Engineer: A lone arginine sits in a loop beside a stretch of leucines, methionines and phenylalanines on our target, a DUF4230 domain-containing protein from Actinomycetes.

The target sequence is: MVGARLTWSWLDPLGERIVDRSGPVLLRSMQDLSRFEAATGDFQVVVDLEKDAAFLPDAIKGSRTLFIGAGRVDAYVDFSGLPKGAVTVSPDRSAVTVRLPHAELEKANLDNKRSYVFAQQRGLFDRISDLLSSSPRDQQELYLLAERKISEAAAASDLRDRADKNTRAMLEGMLKSLGFTTVVIDHAAKP

The starting minibinder is: ENYPEFTVNLFGKKYKFYATYDGKLKISKDFAKALSELSNSPDKQIKKIAKILLKMIEDDDDDDDDDDGEVPVKNAANFMFLLKFLLEILAQ

How do they meet?

Analyst: All structures and binding effects here are computed, not measured. That arginine, target Arg93, forms a salt bridge with binder Asp43. The binder's third helix lays Ala77, Phe81 and Phe85 along the hydrophobic surface, its second helix covers target Leu178, and its strands meet target Met30 and Leu33.

Engineer: Classify binder Gln45 to His with Leu82 to Ile: affinity-enhancing, affinity-reducing or neutral?

Analyst: Affinity-reducing, by prediction. Gln45 hydrogen-bonds to the backbone of target Arg93, and Leu82 rests against target Met174. The new design has no reliable placement, so the cause is unclear.

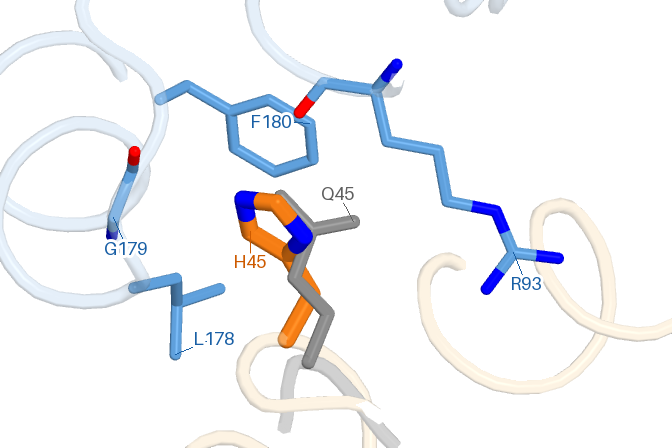
Gln45 to His near target Arg93 and Phe180, with the old side chain gray, the new one orange and target residues blue. These views use one predicted model apiece and draw its polar contacts as dashes; the discussion ignores those that don't recur across predictions.

Engineer: Would leaving Gln45 to Ile off the panel mean missing a better binder?

Analyst: No, it's predicted to bind about the same. Isoleucine loses the hydrogen bond but still meets target Phe180, and the binder shifts into other contacts. That bond appears dispensable. The starting sequence remains the working design.

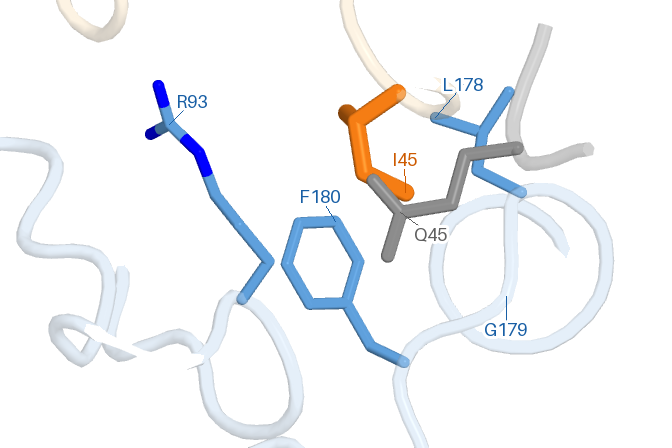
Gln45 to Ile beside target Arg93 and Phe180.

Engineer: Are Leu25 to Tyr, Lys48 to Leu and Phe85 to Gln together neutral for binding?

Analyst: No, they're predicted to be detrimental, with no dependable binding arrangement. Phe85 fills a pocket lined by target Val87, Val89, Leu175, Leu178 and Phe180, which a polar amide probably suits poorly. But the other mutations also alter contacts, with target Leu33 and Leu178.

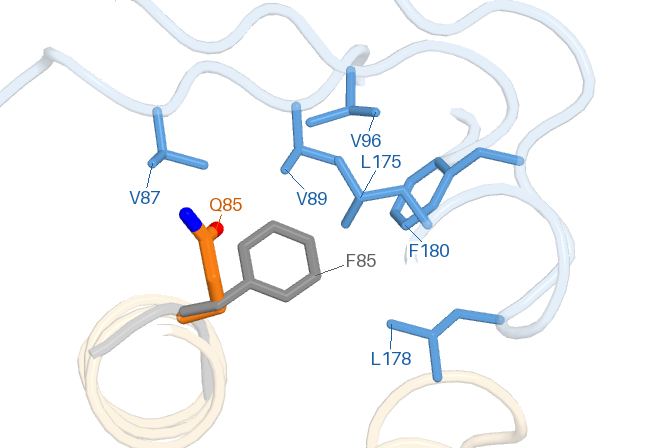
Phe85 to Gln, overlaid on the earlier design's pose among target Val87, Leu175 and Phe180.

Engineer: Would Asn78 to Arg be an affinity-maturing mutation?

Analyst: Yes, predicted affinity improves, and this becomes the working design. This third-helix position keeps target Met170 and trades Met174 for Phe36, while binder Phe81 takes up Met174. Arginine's long chain and flat charged tip plausibly suit methionine and aromatic neighbours.

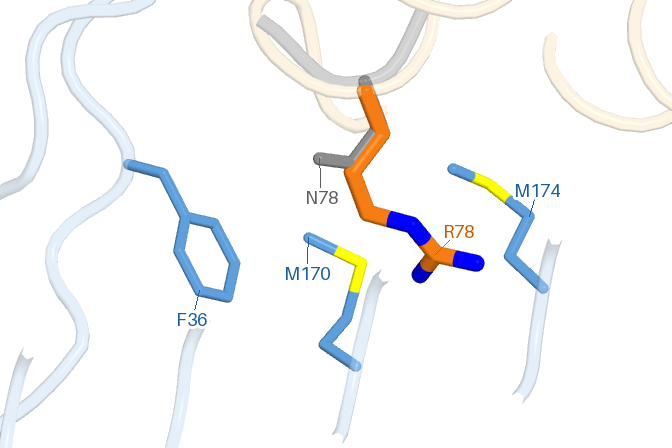
Asn78 to Arg near target Phe36, Met170 and Met174, with the old binder overlaid on the new pose.

Engineer: Before I order Asp68 to Pro with Ile89 to Leu, do they hurt binding?

Analyst: No, they're predicted to help, and both carry forward. Loop position 68 makes no lasting contact either way. In the third helix, Ile89 only grazes target Arg93, whereas leucine settles against it and target Val89. That fit may explain the gain, though proline could contribute.

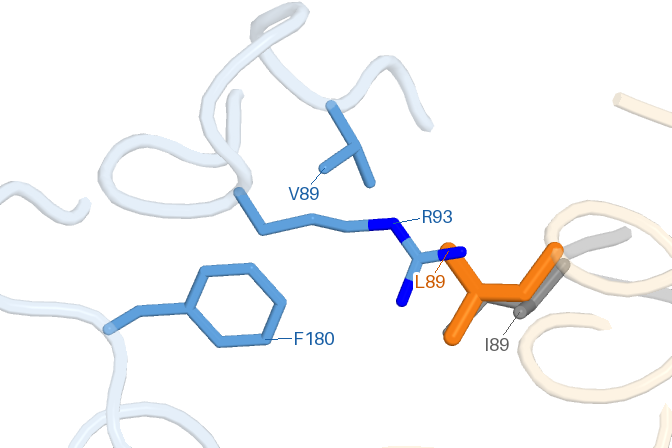
Ile89 to Leu beside target Val89 and Arg93.

Engineer: How would you classify Ser36 to Glu, Ile49 to Thr and Glu58 to Lys together?

Analyst: Affinity-enhancing in the prediction, so they join the working design. The contacts don't readily explain it. Positions 36 and 58 stay off the interface, and Thr49 has less contact with target Leu178 than isoleucine does. Binder Gln92 does gain a hydrogen bond to target Val89's backbone.

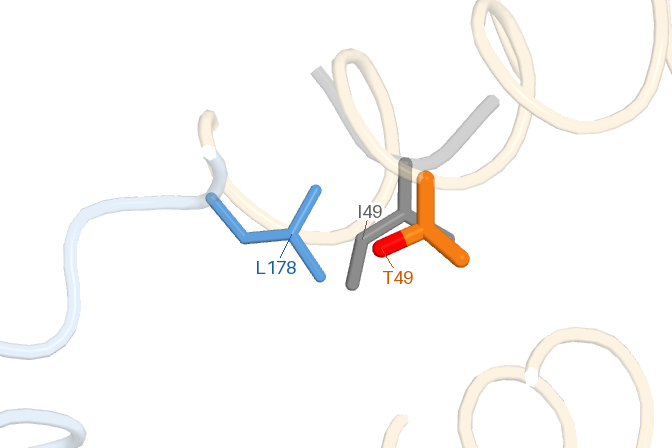
Ile49 to Thr beside target Leu178.

Engineer: If I skip Val73 to Met, do I miss a better binder?

Analyst: No, expected binding is about level, so valine stays. The longer methionine lies against target Leu33, which valine only brushes, but the binder shifts and the added contact brings no clear benefit.

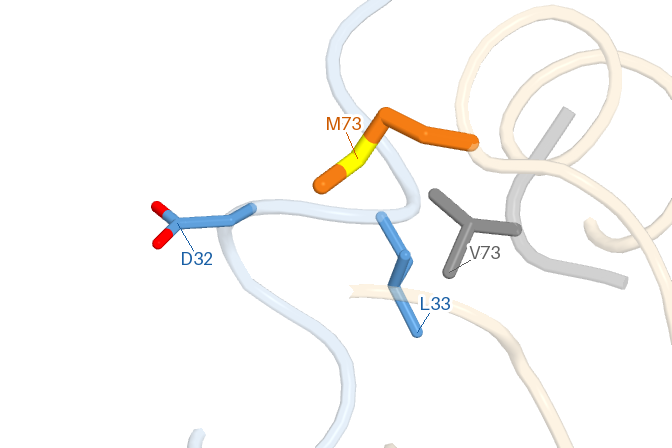
Val73 to Met near target Asp32 and Leu33.

Engineer: Is the combination of Asp43 to Ala, Leu89 to Ile and Leu90 to Ala neutral?

Analyst: No, it's modelled as detrimental. The salt bridge to target Arg93 disappears, and Ile89 only skims target Val89 and Arg93. Position 90 has no stable contact before or after. Loosening the hold around that arginine is a plausible cause.

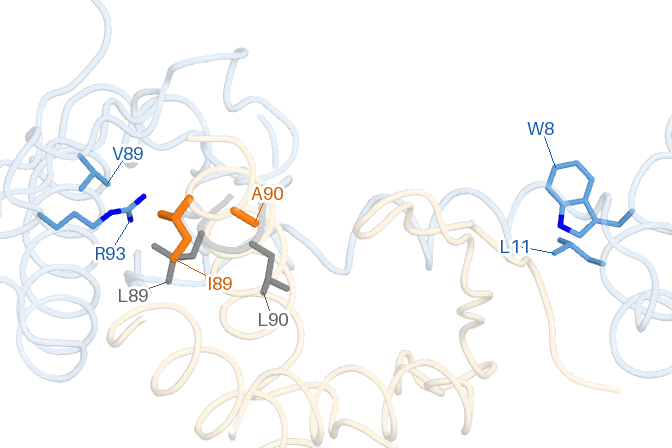
Leu89 to Ile and Leu90 to Ala near target Trp8, Val89 and Arg93.

Engineer: Does Glu88 to Thr mature affinity?

Analyst: No, predicted affinity stays flat, and the working design is unchanged. Glutamate brushes target Val87, and threonine adds only glancing contact with target Leu6 and Val89. The position seems peripheral.

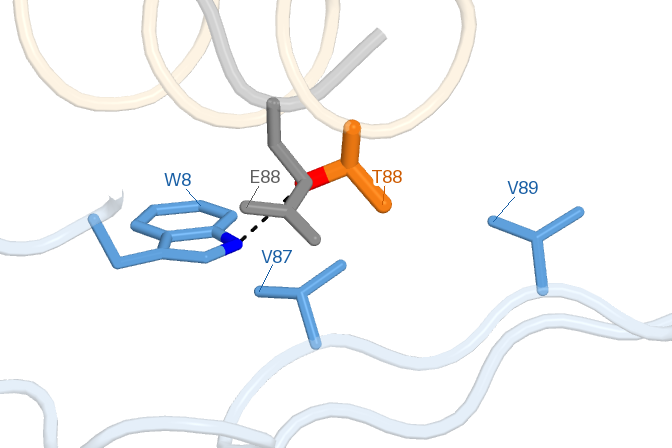
Glu88 to Thr near target Trp8, Val87 and Val89.

Engineer: Would binding suffer with Asn9 to Asp and Phe85 to Leu?

Analyst: No, the pair is predicted to be essentially neutral, and isn't adopted. In the first strand, position 9 loses a hydrogen bond to target Asp12. Leu85 retains only target Phe180 from the pocket, but binder Phe81 picks up target Leu175. A smaller hydrophobic residue seems tolerable, perhaps because its neighbour compensates.

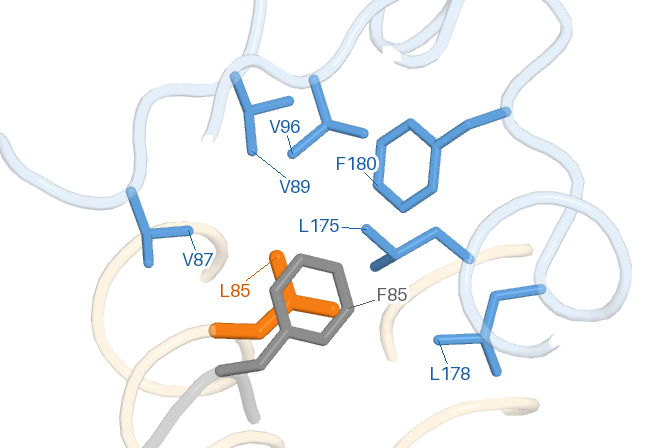
Phe85 to Leu among target Val87, Val89, Leu175 and Phe180.

Engineer: Which class fits Gly23 to Phe with Leu87 to Trp?

Analyst: Affinity-reducing, as computed. Gly23, in the third strand, grazes target Leu33, while phenylalanine meets target Ser29 instead. Trp87 keeps leucine's contact with target Leu11 and adds target Leu6. The added contacts don't explain the decline, though the bulk may disturb the fit.

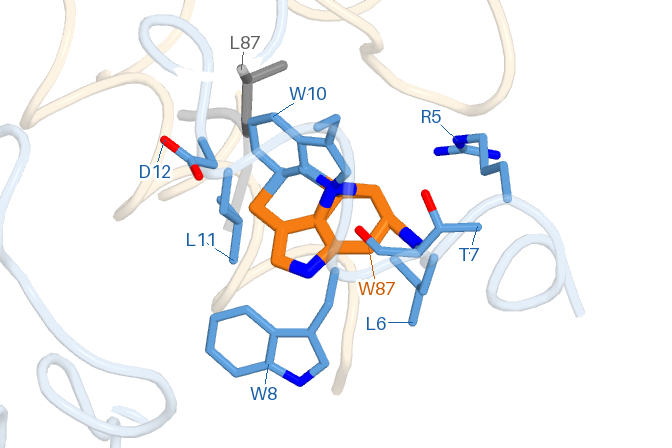
Leu87 to Trp near target Leu6, Trp8 and Leu11.

Engineer: Would dropping Leu10 to Phe with Phe85 to Trp cost us a better binder?

Analyst: No, predicted binding falls sharply, and no convincing complex forms. Tryptophan may be too large for the pocket around target Leu175 and Phe180. Leu10 has no regular target contact, but enlarging it could upset the binder's fold.

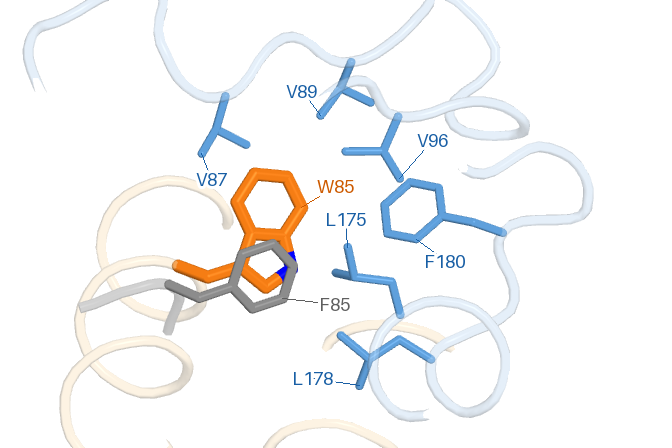
Phe85 to Trp among target Val89, Leu175 and Phe180.

Engineer: Are Glu1 to Asp, Lys16 to Phe and Gln92 to His neutral together?

Analyst: Yes, neutral in the prediction, and none is kept. Positions 1 and 16 stay clear of the target. At the binder's end, His92 preserves the hydrogen bond to target Val89's backbone and swaps one to target Arg93 for contact with Val89 and Pro91, apparently an even trade.

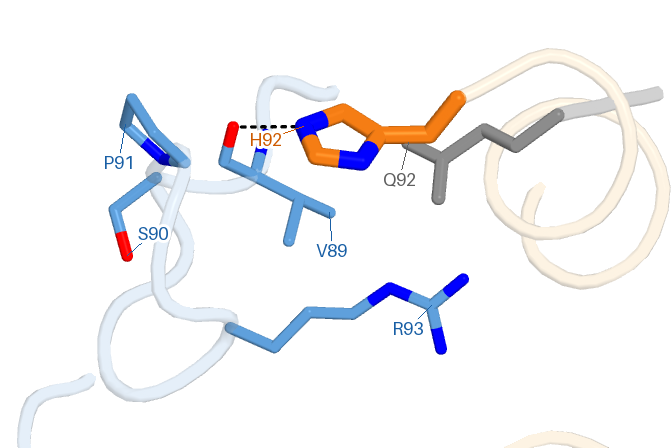
Gln92 to His near target Val89, Pro91 and Arg93.

Engineer: Would Leu38 to Glu with Arg78 to Asp count as affinity-maturing?

Analyst: No, predicted affinity erodes badly, leaving no trustworthy placement. A short, negative aspartate probably cannot replace arginine against target Phe36 and Met170. Leu38 lies off the interface in the first helix, where a charge might destabilize the binder.

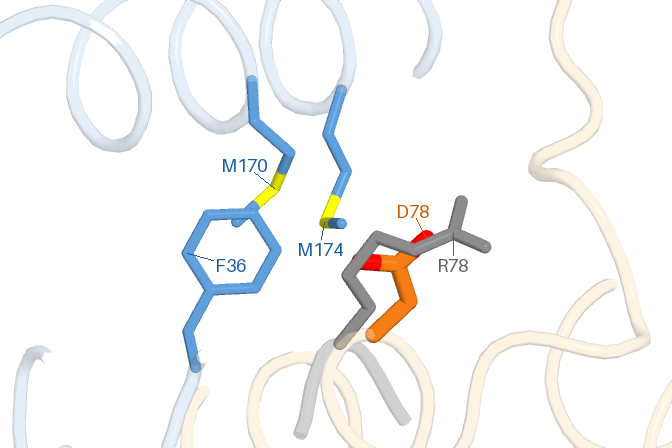
Arg78 to Asp near target Phe36, Met170 and Met174.

Engineer: Before Leu38 to Glu with Phe85 to Asn goes on the order sheet, does it hurt binding?

Analyst: Yes, predicted binding suffers greatly, again without a credible complex. Asparagine would put a small polar group in the hydrophobic pocket by target Phe180. This design and the previous one share Glu38, however, so that mutation could underlie both losses.

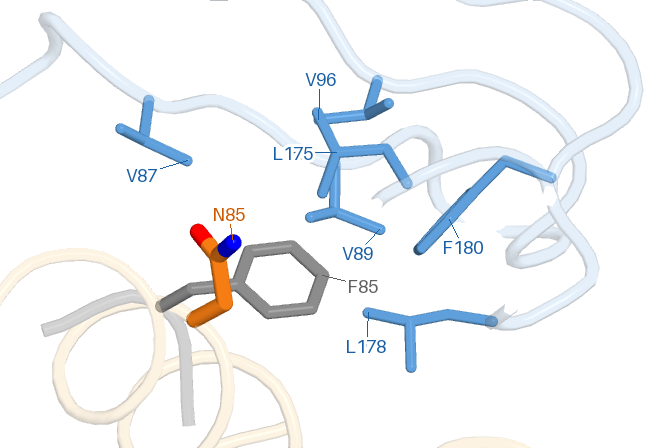
Phe85 to Asn, overlaid on the earlier design's pose among target Val87, Leu175 and Phe180.

Engineer: Is Glu88 to Thr with Leu89 to Phe enhancing, reducing or neutral?

Analyst: Enhancing, by prediction, and it becomes the working design. Phe89 leaves target Arg93 and spreads across target Trp8, Val87, Thr88 and Val89. Binder Phe81 and Lys84 also engage Trp8, although Gln92 loses its hydrogen bonds. Since Thr88 alone is neutral, the aromatic ring is the likely source of the gain.

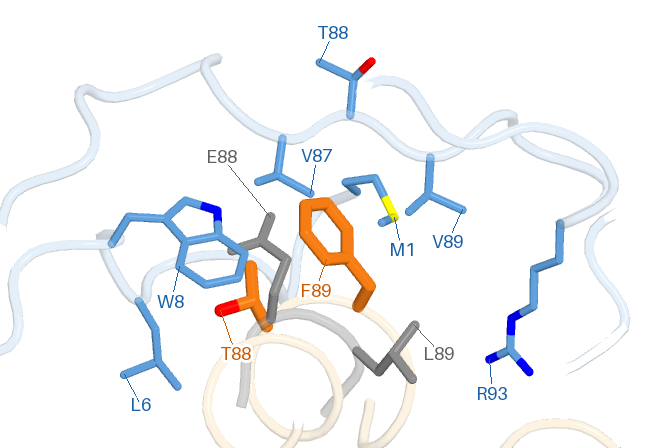
Leu89 to Phe and Glu88 to Thr near target Trp8, Val87 and Val89.

Engineer: Would omitting Tyr21 to Ser, Met80 to Phe and Phe89 to Leu mean missing a better binder?

Analyst: No, expected binding declines with that set. Leu89 returns to target Val89 and Arg93, and both it and binder Phe81 lose target Trp8. Phe80 gives up target Trp10 for Met30 and Ser34, while Ser21 sheds light contacts around target Leu26. Losing the tryptophans may matter, but no mutation is isolated.

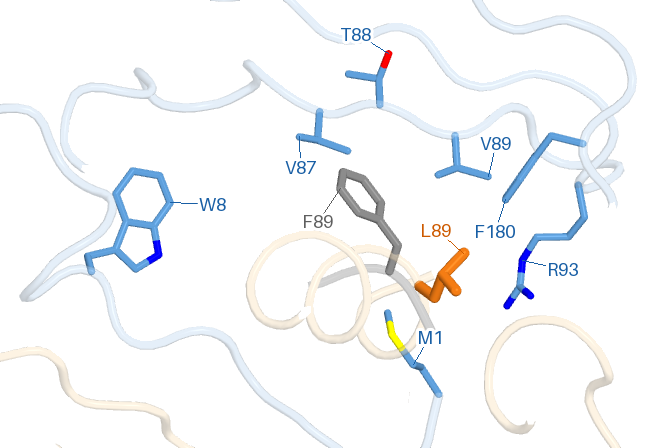
Phe89 to Leu near target Trp8, Val89 and Arg93.

Engineer: Do Asn9 to His, Leu82 to Ala and Leu90 to Ala leave binding unchanged?

Analyst: No, they're predicted to be detrimental. His9 gains a hydrogen bond to target Glu16, but Ala82 hardly reaches target Met174, and Ala90 loses the contact Leu90 now makes with target Arg93. Trimming the leucines probably costs more than that bond returns.

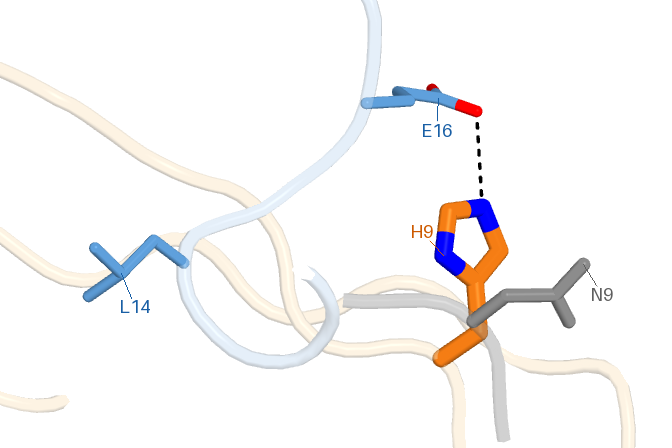
Asn9 to His near target Leu14 and Glu16.

Engineer: Which design is best overall?

Analyst: The one carrying Glu36, Thr49, Lys58, Pro68, Arg78, Thr88 and Phe89. Its predicted binding is far better than the start's, with a confidently modelled interface.

Its sequence is: ENYPEFTVNLFGKKYKFYATYDGKLKISKDFAKALEELSNSPDKQIKKTAKILLKMIKDDDDDDDDDPGEVPVKNAARFMFLLKFLLTFLAQ

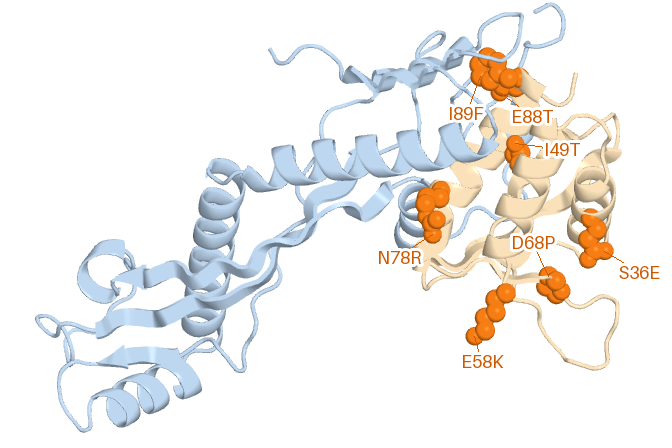
The final complex, with the target pale blue, the binder pale orange and side chains that differ from the start as orange spheres.

Engineer: What does this target want from a binder?

Analyst: The predictions favor a largely hydrophobic third helix. Binder Ala77 sits close to target Leu33 and Phe36, Phe81 meets target Phe79 and Leu171, and Phe85 fills the pocket by target Leu175 and Phe180, where leucine also seems tolerable. They favor a long arginine at binder position 78 and an aromatic ring at 89 that reaches target Trp8.

With less certainty, because the evidence comes from combined mutations, they favor keeping binder Asp43 opposite target Arg93 and leucines at 38, 82 and 90, and avoiding polar residues or tryptophan at 85 and aspartate at 78. Binder positions 45, 73 and 88 allow some variation, and extra contacts at the edges don't reliably improve predicted binding.